# Fitting a Helical Minibinder to RsfS

A tryptophan on a β-strand is the landmark of this site on RsfS, the ribosomal silencing factor, here from Desulfovibrionales. Around it lie aliphatic side chains, a helical tyrosine and several acidic residues. An 80-residue minibinder covers this surface with two helices.

Target sequence: MEEKIEQIVTWLSDKKGTNIKALDVRGFSPLTETMIFVTARSAKHAQSLADEVMQKLAEKKWEFFGVEGMQAGQWVLVDCNDVIVHVFQDEMRSMYNVEGLYSKAEAMELPASVTAGEGK

Starting binder: SNLTRRELHRLMLRMVIKVAENTLKRIDREYEENKDTMSEAEKAELRRKRAKTEELKAEFTERYKRQVAQDAIEEAAENQ

A model of the two together, with the target as the first chain:
């Protein structure tokens, strides 16, 4: 699980996803154990980020149960079983405020290479 | 935690629909509370956000209906 989270956030960062967060949502959501949030620059970029995660999951033989929202690219959800990846365009991320639903959930530490731009 | 894989997936779709519904309510409340002081540009921006949110809701509502139908087919096949 820790390796899976680190890998997914690294894949998203390598494909230029920004503002990456991982929340431990056990006890707050029945859906999954970890939610990963990432910002895409556009609908096409959101699709590309989701495709990257799906491709890499397949290469690792890690679970993948589906993807939703791909066509519009506003909010793409990749269901990886114990992890759900939420890919948003920036405006949609703030407008829908899904992270606010889990404001009490513990944020997970991410690799230094993934941290938001101030530490580059 | 006792939900099947299919039930969890449908619940995920329902969460998106619920987020969209709540967002529409919030946009409508913002308009009603502030319309007398909003510029035309601000009103247009709320209308654009509302339209995008309606699109999200419609997309996931249609997707939910298809998933329910698909799950019923698969569940019937598994019971043979």
């Amino acid at each position: 699980m820790e390796e899976k989270i680190e890998q997914i956030v690294t894949w998203l960062s390598d494909k230029k996803g920004t503002n990456i967060k991982a929340l431990d949502v056990r006890g707050f959501s029945p859906l999954t154990e970890t939610m990963i949030f990432v910002t895409a620059r556009s609908a096409k970029h959101a699709q590309s980020l989701a495709d990257e995660v799906m491709q890499k999951l397949a290469e690792k033989k890690w679970e993948f149960f589906g993807v939703e929202g791909m066509q519009a690219g506003q909010w793409v959800l990749v269901d990886c079983n114990d992890v759900i990846v939420h890919v948003f365009q920036d405006e949609m991320r703030s407008m829908y405020n899904v992270e606010g639903l889990y404001s009490k959930a513990e944020a997970m530490e991410l690799p230094a290479s993934v941290t938001a731009g101030e530490g580059k | 935690s006792n939900l099947t894989r299919r039930e969890l997936h449908r619940l995920m779709l329902r969460m998106v629909i619920k987020v969209a519904e709540n967002t529409l309510k919030r946009i409508d409340r913002e308009y009603e509370e502030n319309k007398d002081t909003m510029s035309e540009a601000e009103k247009a921006e709320l209308r654009r956000k509302r339209a995008k949110t309606e699109e999200l809701k419609a997309e996931f509502t249609e997707r939910y209906k298809r998933q329910v139908a698909q799950d019923a087919i698969e569940e019937a096949a598994e019971n043979q």

The binder's first helix lays M12, M15, V16 and V19 across a patch formed by the target's L31, W75, L77, I84, Y96 and V98. Its second helix brings T53, L56 and F60 against Y96, W75 and L77. Each design below makes one mutation in the parent sequence, meaning the best binder so far. All structures and outcomes come from computation, and none from experiment.

## 1. E55I

Binder residue E55, on the second helix, only grazes the target's Q74. Replacing it with isoleucine is predicted to be damaging, and the parent sequence stays.

I55 grazes Q74 in the same way, while the binder's K52 gains a salt bridge to the target's E91. These contacts do not explain the loss. A largely exposed helical position may simply suit glutamate better than a hydrophobic, β-branched residue.

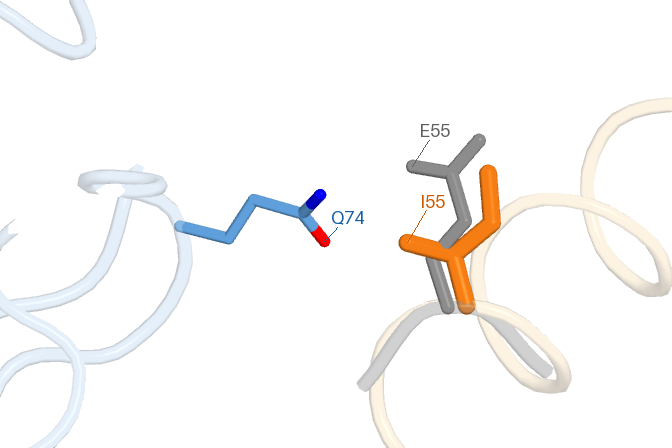
E55I beside the target's Q74, with the old side chain in gray, the new one in orange and target residues in blue. The close-ups each come from a single predicted structure, whose polar contacts are dashed; the text counts only contacts that most of the models share.

## 2. R14Q

R14 sits on the binder's first helix and has no lasting contact with the target. Glutamine here is predicted to be advantageous, so R14Q enters the parent sequence.

Q14 makes no lasting contact either, leaving the gain without a direct explanation. Removing a positive charge from a helix rich in arginine might ease repulsion within the binder.

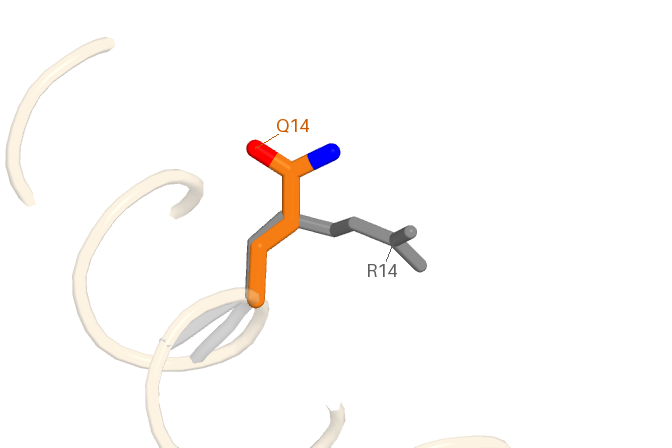
R14Q, with no target residue near enough to be drawn.

## 3. R63M

On the second helix, the binder's R63 lies against the target's E68 and forms a salt bridge with it. The change to methionine is predicted to be damaging and is not kept.

M63 scarcely reaches E68, and the binder's M12 loses its packing on the target's I84. Methionine is long and flexible but has no charge to offer a carboxylate, so the missing ion pair is the likely cost.

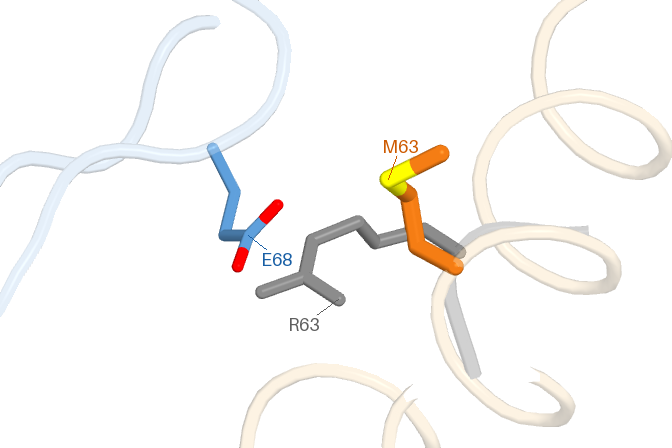
R63M and the target's E68.

## 4. L8R

L8, early in the binder's first helix, brushes the target's loop residues P30 and L31. Arginine in its place is predicted to be advantageous, and the parent sequence now carries both R14Q and L8R.

R8 donates a hydrogen bond to the backbone of L31 and forms a salt bridge with the target's D79. The binder's R5 gives up its own bridge to D79 and hydrogen-bonds to the backbone of the target's F65, while K52 loses a backbone hydrogen bond with the target's Q74. The gain probably comes from exchanging a poorly engaged leucine for a side chain that can satisfy both a carbonyl and an acid.

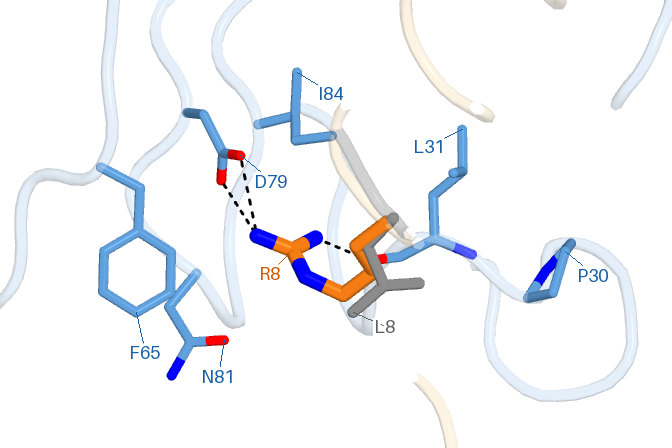
L8R among the target's P30, L31, F65, D79, N81 and I84.

## 5. K49I

The binder's K49, on the second helix, rests against the target's M95. This design substitutes isoleucine, which is predicted to be damaging. The parent sequence keeps its lysine.

I49 still packs on M95, so no lost contact accounts for the result. An unbranched stem may fit better here, touching the methionine while carrying a polar tip out toward water.

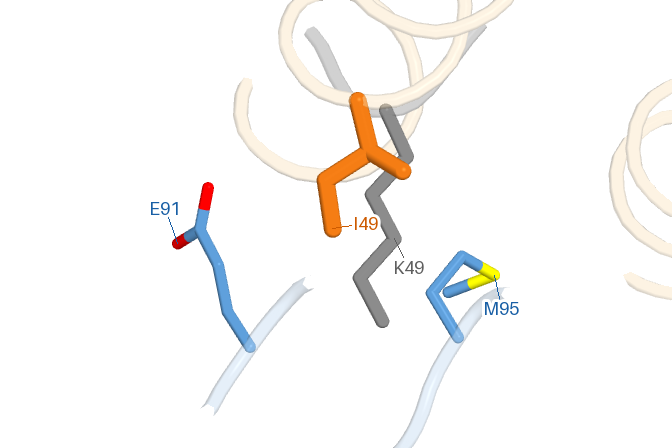
K49I near the target's E91 and M95.

## 6. K49E

The same lysine, packed on the target's M95, now becomes glutamate. The charge reversal is predicted to be tolerated, but without a gain it is not adopted.

E49 retains the M95 contact, although it brings a negative charge close to the target's E91. Taken with K49I, this suggests that a flexible, polar side chain matters more at position 49 than the sign of its charge.

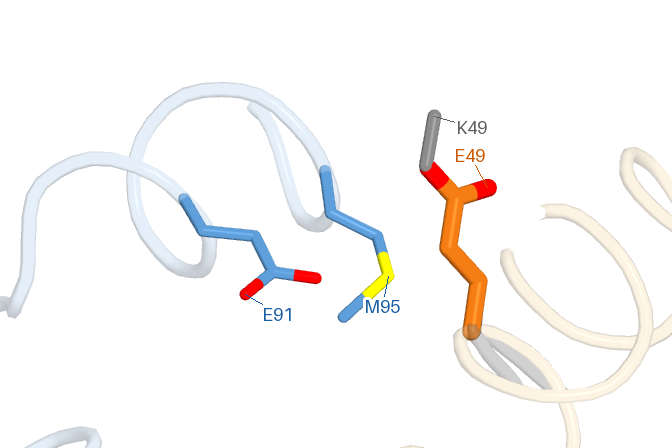
K49E near the target's E91 and M95.

## 7. R5K

Near the start of the first helix, the binder's R5 packs on the target's F65 and hydrogen-bonds to its backbone. Lysine is predicted to be tolerated, leaving the parent sequence unchanged.

K5 keeps the packing and loses the hydrogen bond. Elsewhere, the binder's M12 picks up the target's E68, while its L11, F60 and R63 lose packing on L31, L77 and E68, respectively. The hydrogen bond appears dispensable, perhaps because either long basic side chain can lie against the ring.

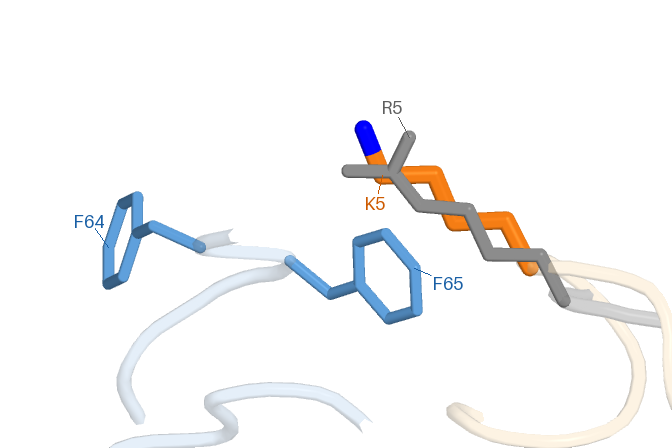
R5K beside the target's F64 and F65.

## 8. R48Y

R48, on the binder's second helix, forms a salt bridge with the target's E91. Exchanging it for tyrosine is predicted to be tolerated, and arginine remains in the parent sequence.

Y48 makes only glancing contact with E91. An ion pair at the edge of an interface competes with water, which may be why this one seems to contribute little. The contrast with R63M shows that salt bridges need not be of equal value.

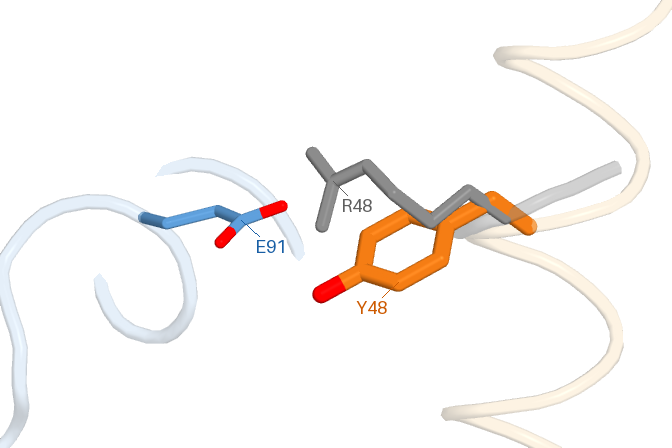
R48Y and the target's E91.

## 9. T53F

The binder's T53 is a small residue on the second helix, set against the target's Y96. Phenylalanine here is predicted to be severely damaging and is discarded.

F53 touches both M95 and Y96, but contacts shift along the first helix. The binder's L13, M15 and V16 lose their packing on the target's E68, L31 and L77, respectively, while M12 reaches E68, M15 reaches H86 and V19 reaches L101. The ring is probably too large for the space and displaces the binder, so the added contacts do not amount to a better fit.

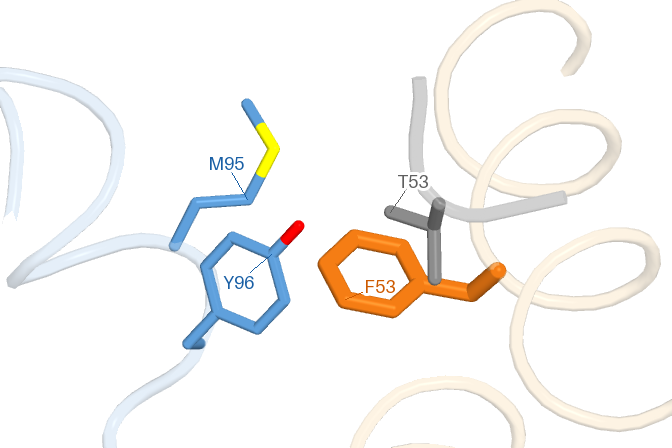
T53F against the target's M95 and Y96.

## 10. L13T

L13, on the binder's first helix, packs against the target's E68. Shortening it to threonine is predicted to be tolerated, though the mutation is not carried forward.

T13 has no persistent target contact. The binder's L11 and M15 also slip from the target's L31, and V16 from L77. Leucine against a charged side chain is an imperfect match that may be cheap to lose, but it is unclear why the other losses cost so little.

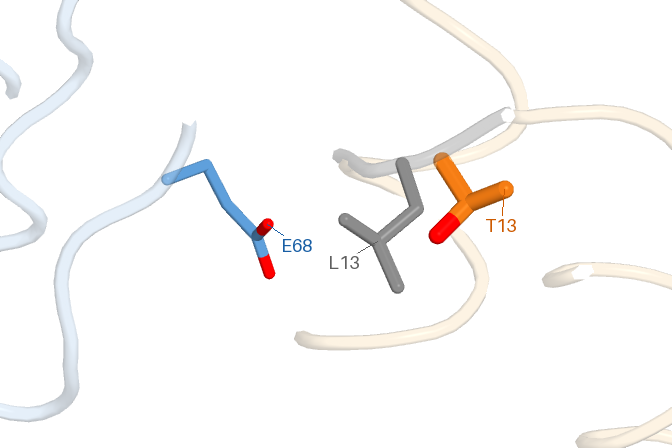
L13T and the target's E68.

## 11. M12Y

In the parent sequence, M12 of the first helix contacts the target's L31, L77 and D79. A tyrosine at this position is predicted to be tolerated, so methionine stays.

Y12 packs on E68 and L77. The binder's L11 moves from the target's L31 to P30, L13 leaves E68, M15 leaves L31, and K52 hydrogen-bonds to the target's Q74. The ring seems to find room by turning toward E68, with gains and losses roughly balancing.

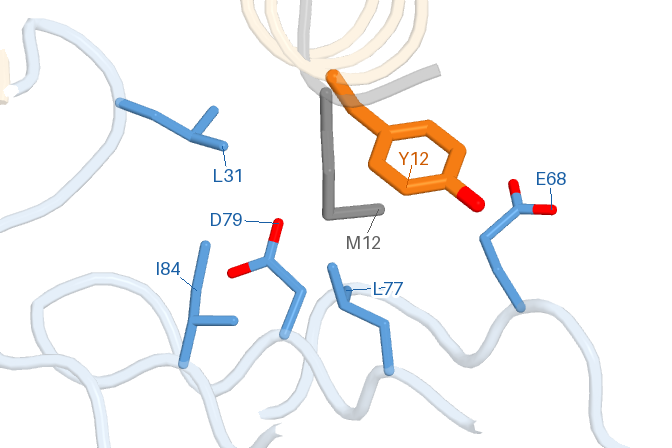
M12Y among the target's L31, E68, L77, D79 and I84.

## 12. M12N

This design replaces the same methionine, in contact with the target's L31, L77 and D79, with the smaller, polar asparagine. It too is predicted to be tolerated, and the parent sequence is retained.

N12 packs on L77 and hydrogen-bonds to D79. The binder's M15 loses contact with the target's L31, and V16 and F60 with L77. Position 12 lies where hydrophobic surface meets acidic residues, so a hydrogen bond may compensate for reduced packing.

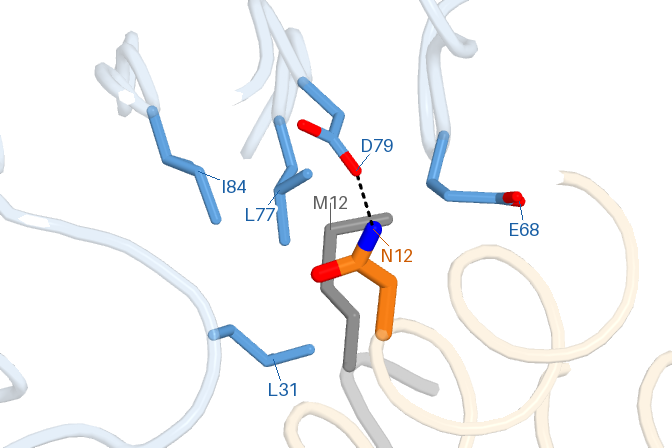
M12N among the target's L31, E68, L77, D79 and I84.

## 13. T53R

The binder's T53, which packs on the target's Y96, is changed to arginine. The prediction is that this is severely damaging, and threonine is kept.

The complex can no longer be modelled with confidence, so no contacts can be assigned to R53. Arginine and phenylalanine differ in chemistry but share bulk, making limited space the simplest explanation for both results. Burying a charge could add to the penalty.

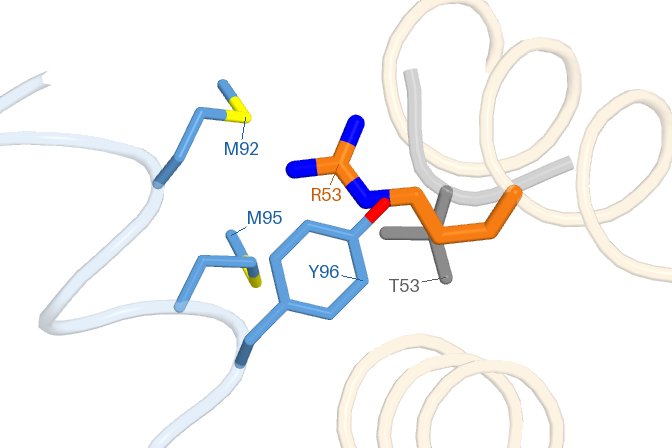
T53R with the target's M92, M95 and Y96.

## 14. K52L

K52, on the binder's second helix, packs against the target's M92. Leucine is predicted to be advantageous and joins R14Q and L8R in the parent sequence.

L52 packs on the same methionine, so the likely difference is the quality of the contact. Leucine offers a compact nonpolar surface, favors a helix and places no charge beside the hydrophobic M92.

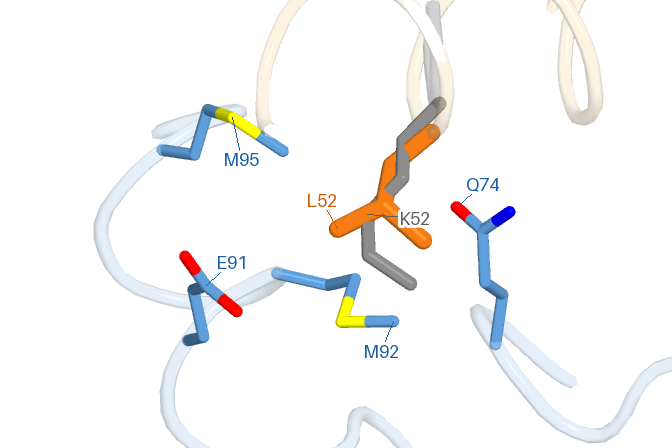
K52L near the target's Q74, E91, M92 and M95.

## 15. M12L

In the updated parent sequence, the binder's M12 packs on the target's L31, L77 and I84. Mutation to leucine is predicted to be tolerated and is not adopted.

L12 keeps the same partners, and the binder's L3 gains contact with the target's P30. Similar size and hydrophobicity probably make this an even exchange. With tyrosine and asparagine also accepted, position 12 appears permissive despite its many neighbors.

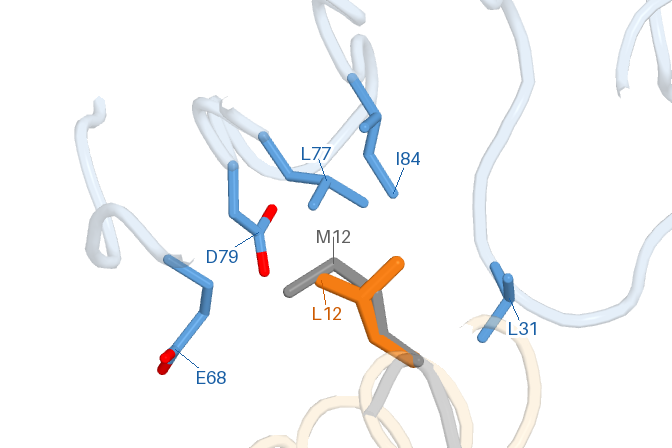
M12L among the target's L31, E68, L77, D79 and I84.

## 16. T23V

T23, on the binder's first helix, lies against the target's Y96. Valine, which has nearly the same shape, is predicted to be tolerated, and the parent sequence stands.

V23 packs on M95 as well as Y96. Meanwhile, the binder's R8 loses its hydrogen bond to the target's L31 backbone, and V19 loses contact with V98. The threonine hydroxyl seems unnecessary, with a small branched shape sufficient here.

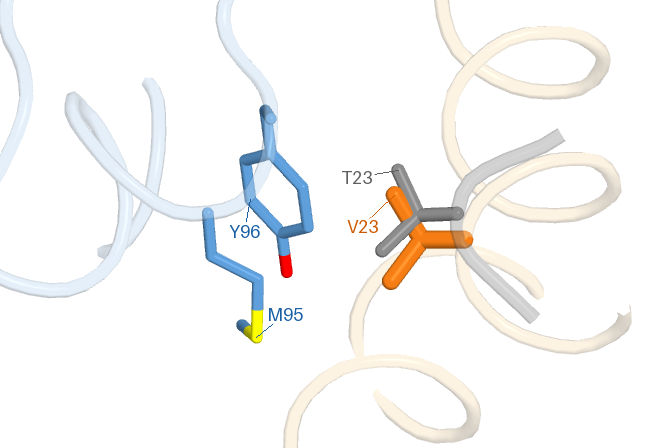
T23V beside the target's M95 and Y96.

## What RsfS wants from a binder

The best design combines L8R, R14Q and K52L. Its modelled interface is confident, and it is predicted to be strongly advantageous relative to the starting binder.

Final binder: SNLTRRERHRLMLQMVIKVAENTLKRIDREYEENKDTMSEAEKAELRRKRALTEELKAEFTERYKRQVAQDAIEEAAENQ

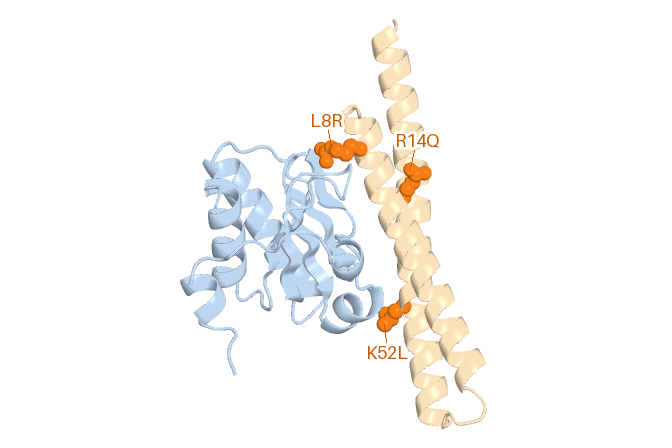
The final complex, with the target in pale blue, the binder in pale orange and the side chains that differ from the start as orange spheres.

The modelled interface rests on the binder's M15, V16, V19, L56 and F60, which cover the target's W75, L77 and Y96. These positions were not varied, so their importance is inferred from structure alone. Beside them, the predictions favor leucine at binder position 52 against the target's M92, and small side chains facing Y96: threonine at 53, and threonine or valine at 23.

Around this hydrophobic center, the predictions favor arginine at binder position 8, reaching the target's D79 and the L31 backbone, and arginine at 63, paired with E68. They also prefer glutamine to arginine at 14, away from the target. Positions 5, 12, 13 and 48 accept the alternatives tried, and 49 accepts either charge.

The predictions argue against isoleucine at binder positions 49 and 55, against losing the salt bridge from 63, and most strongly against a bulky side chain at 53.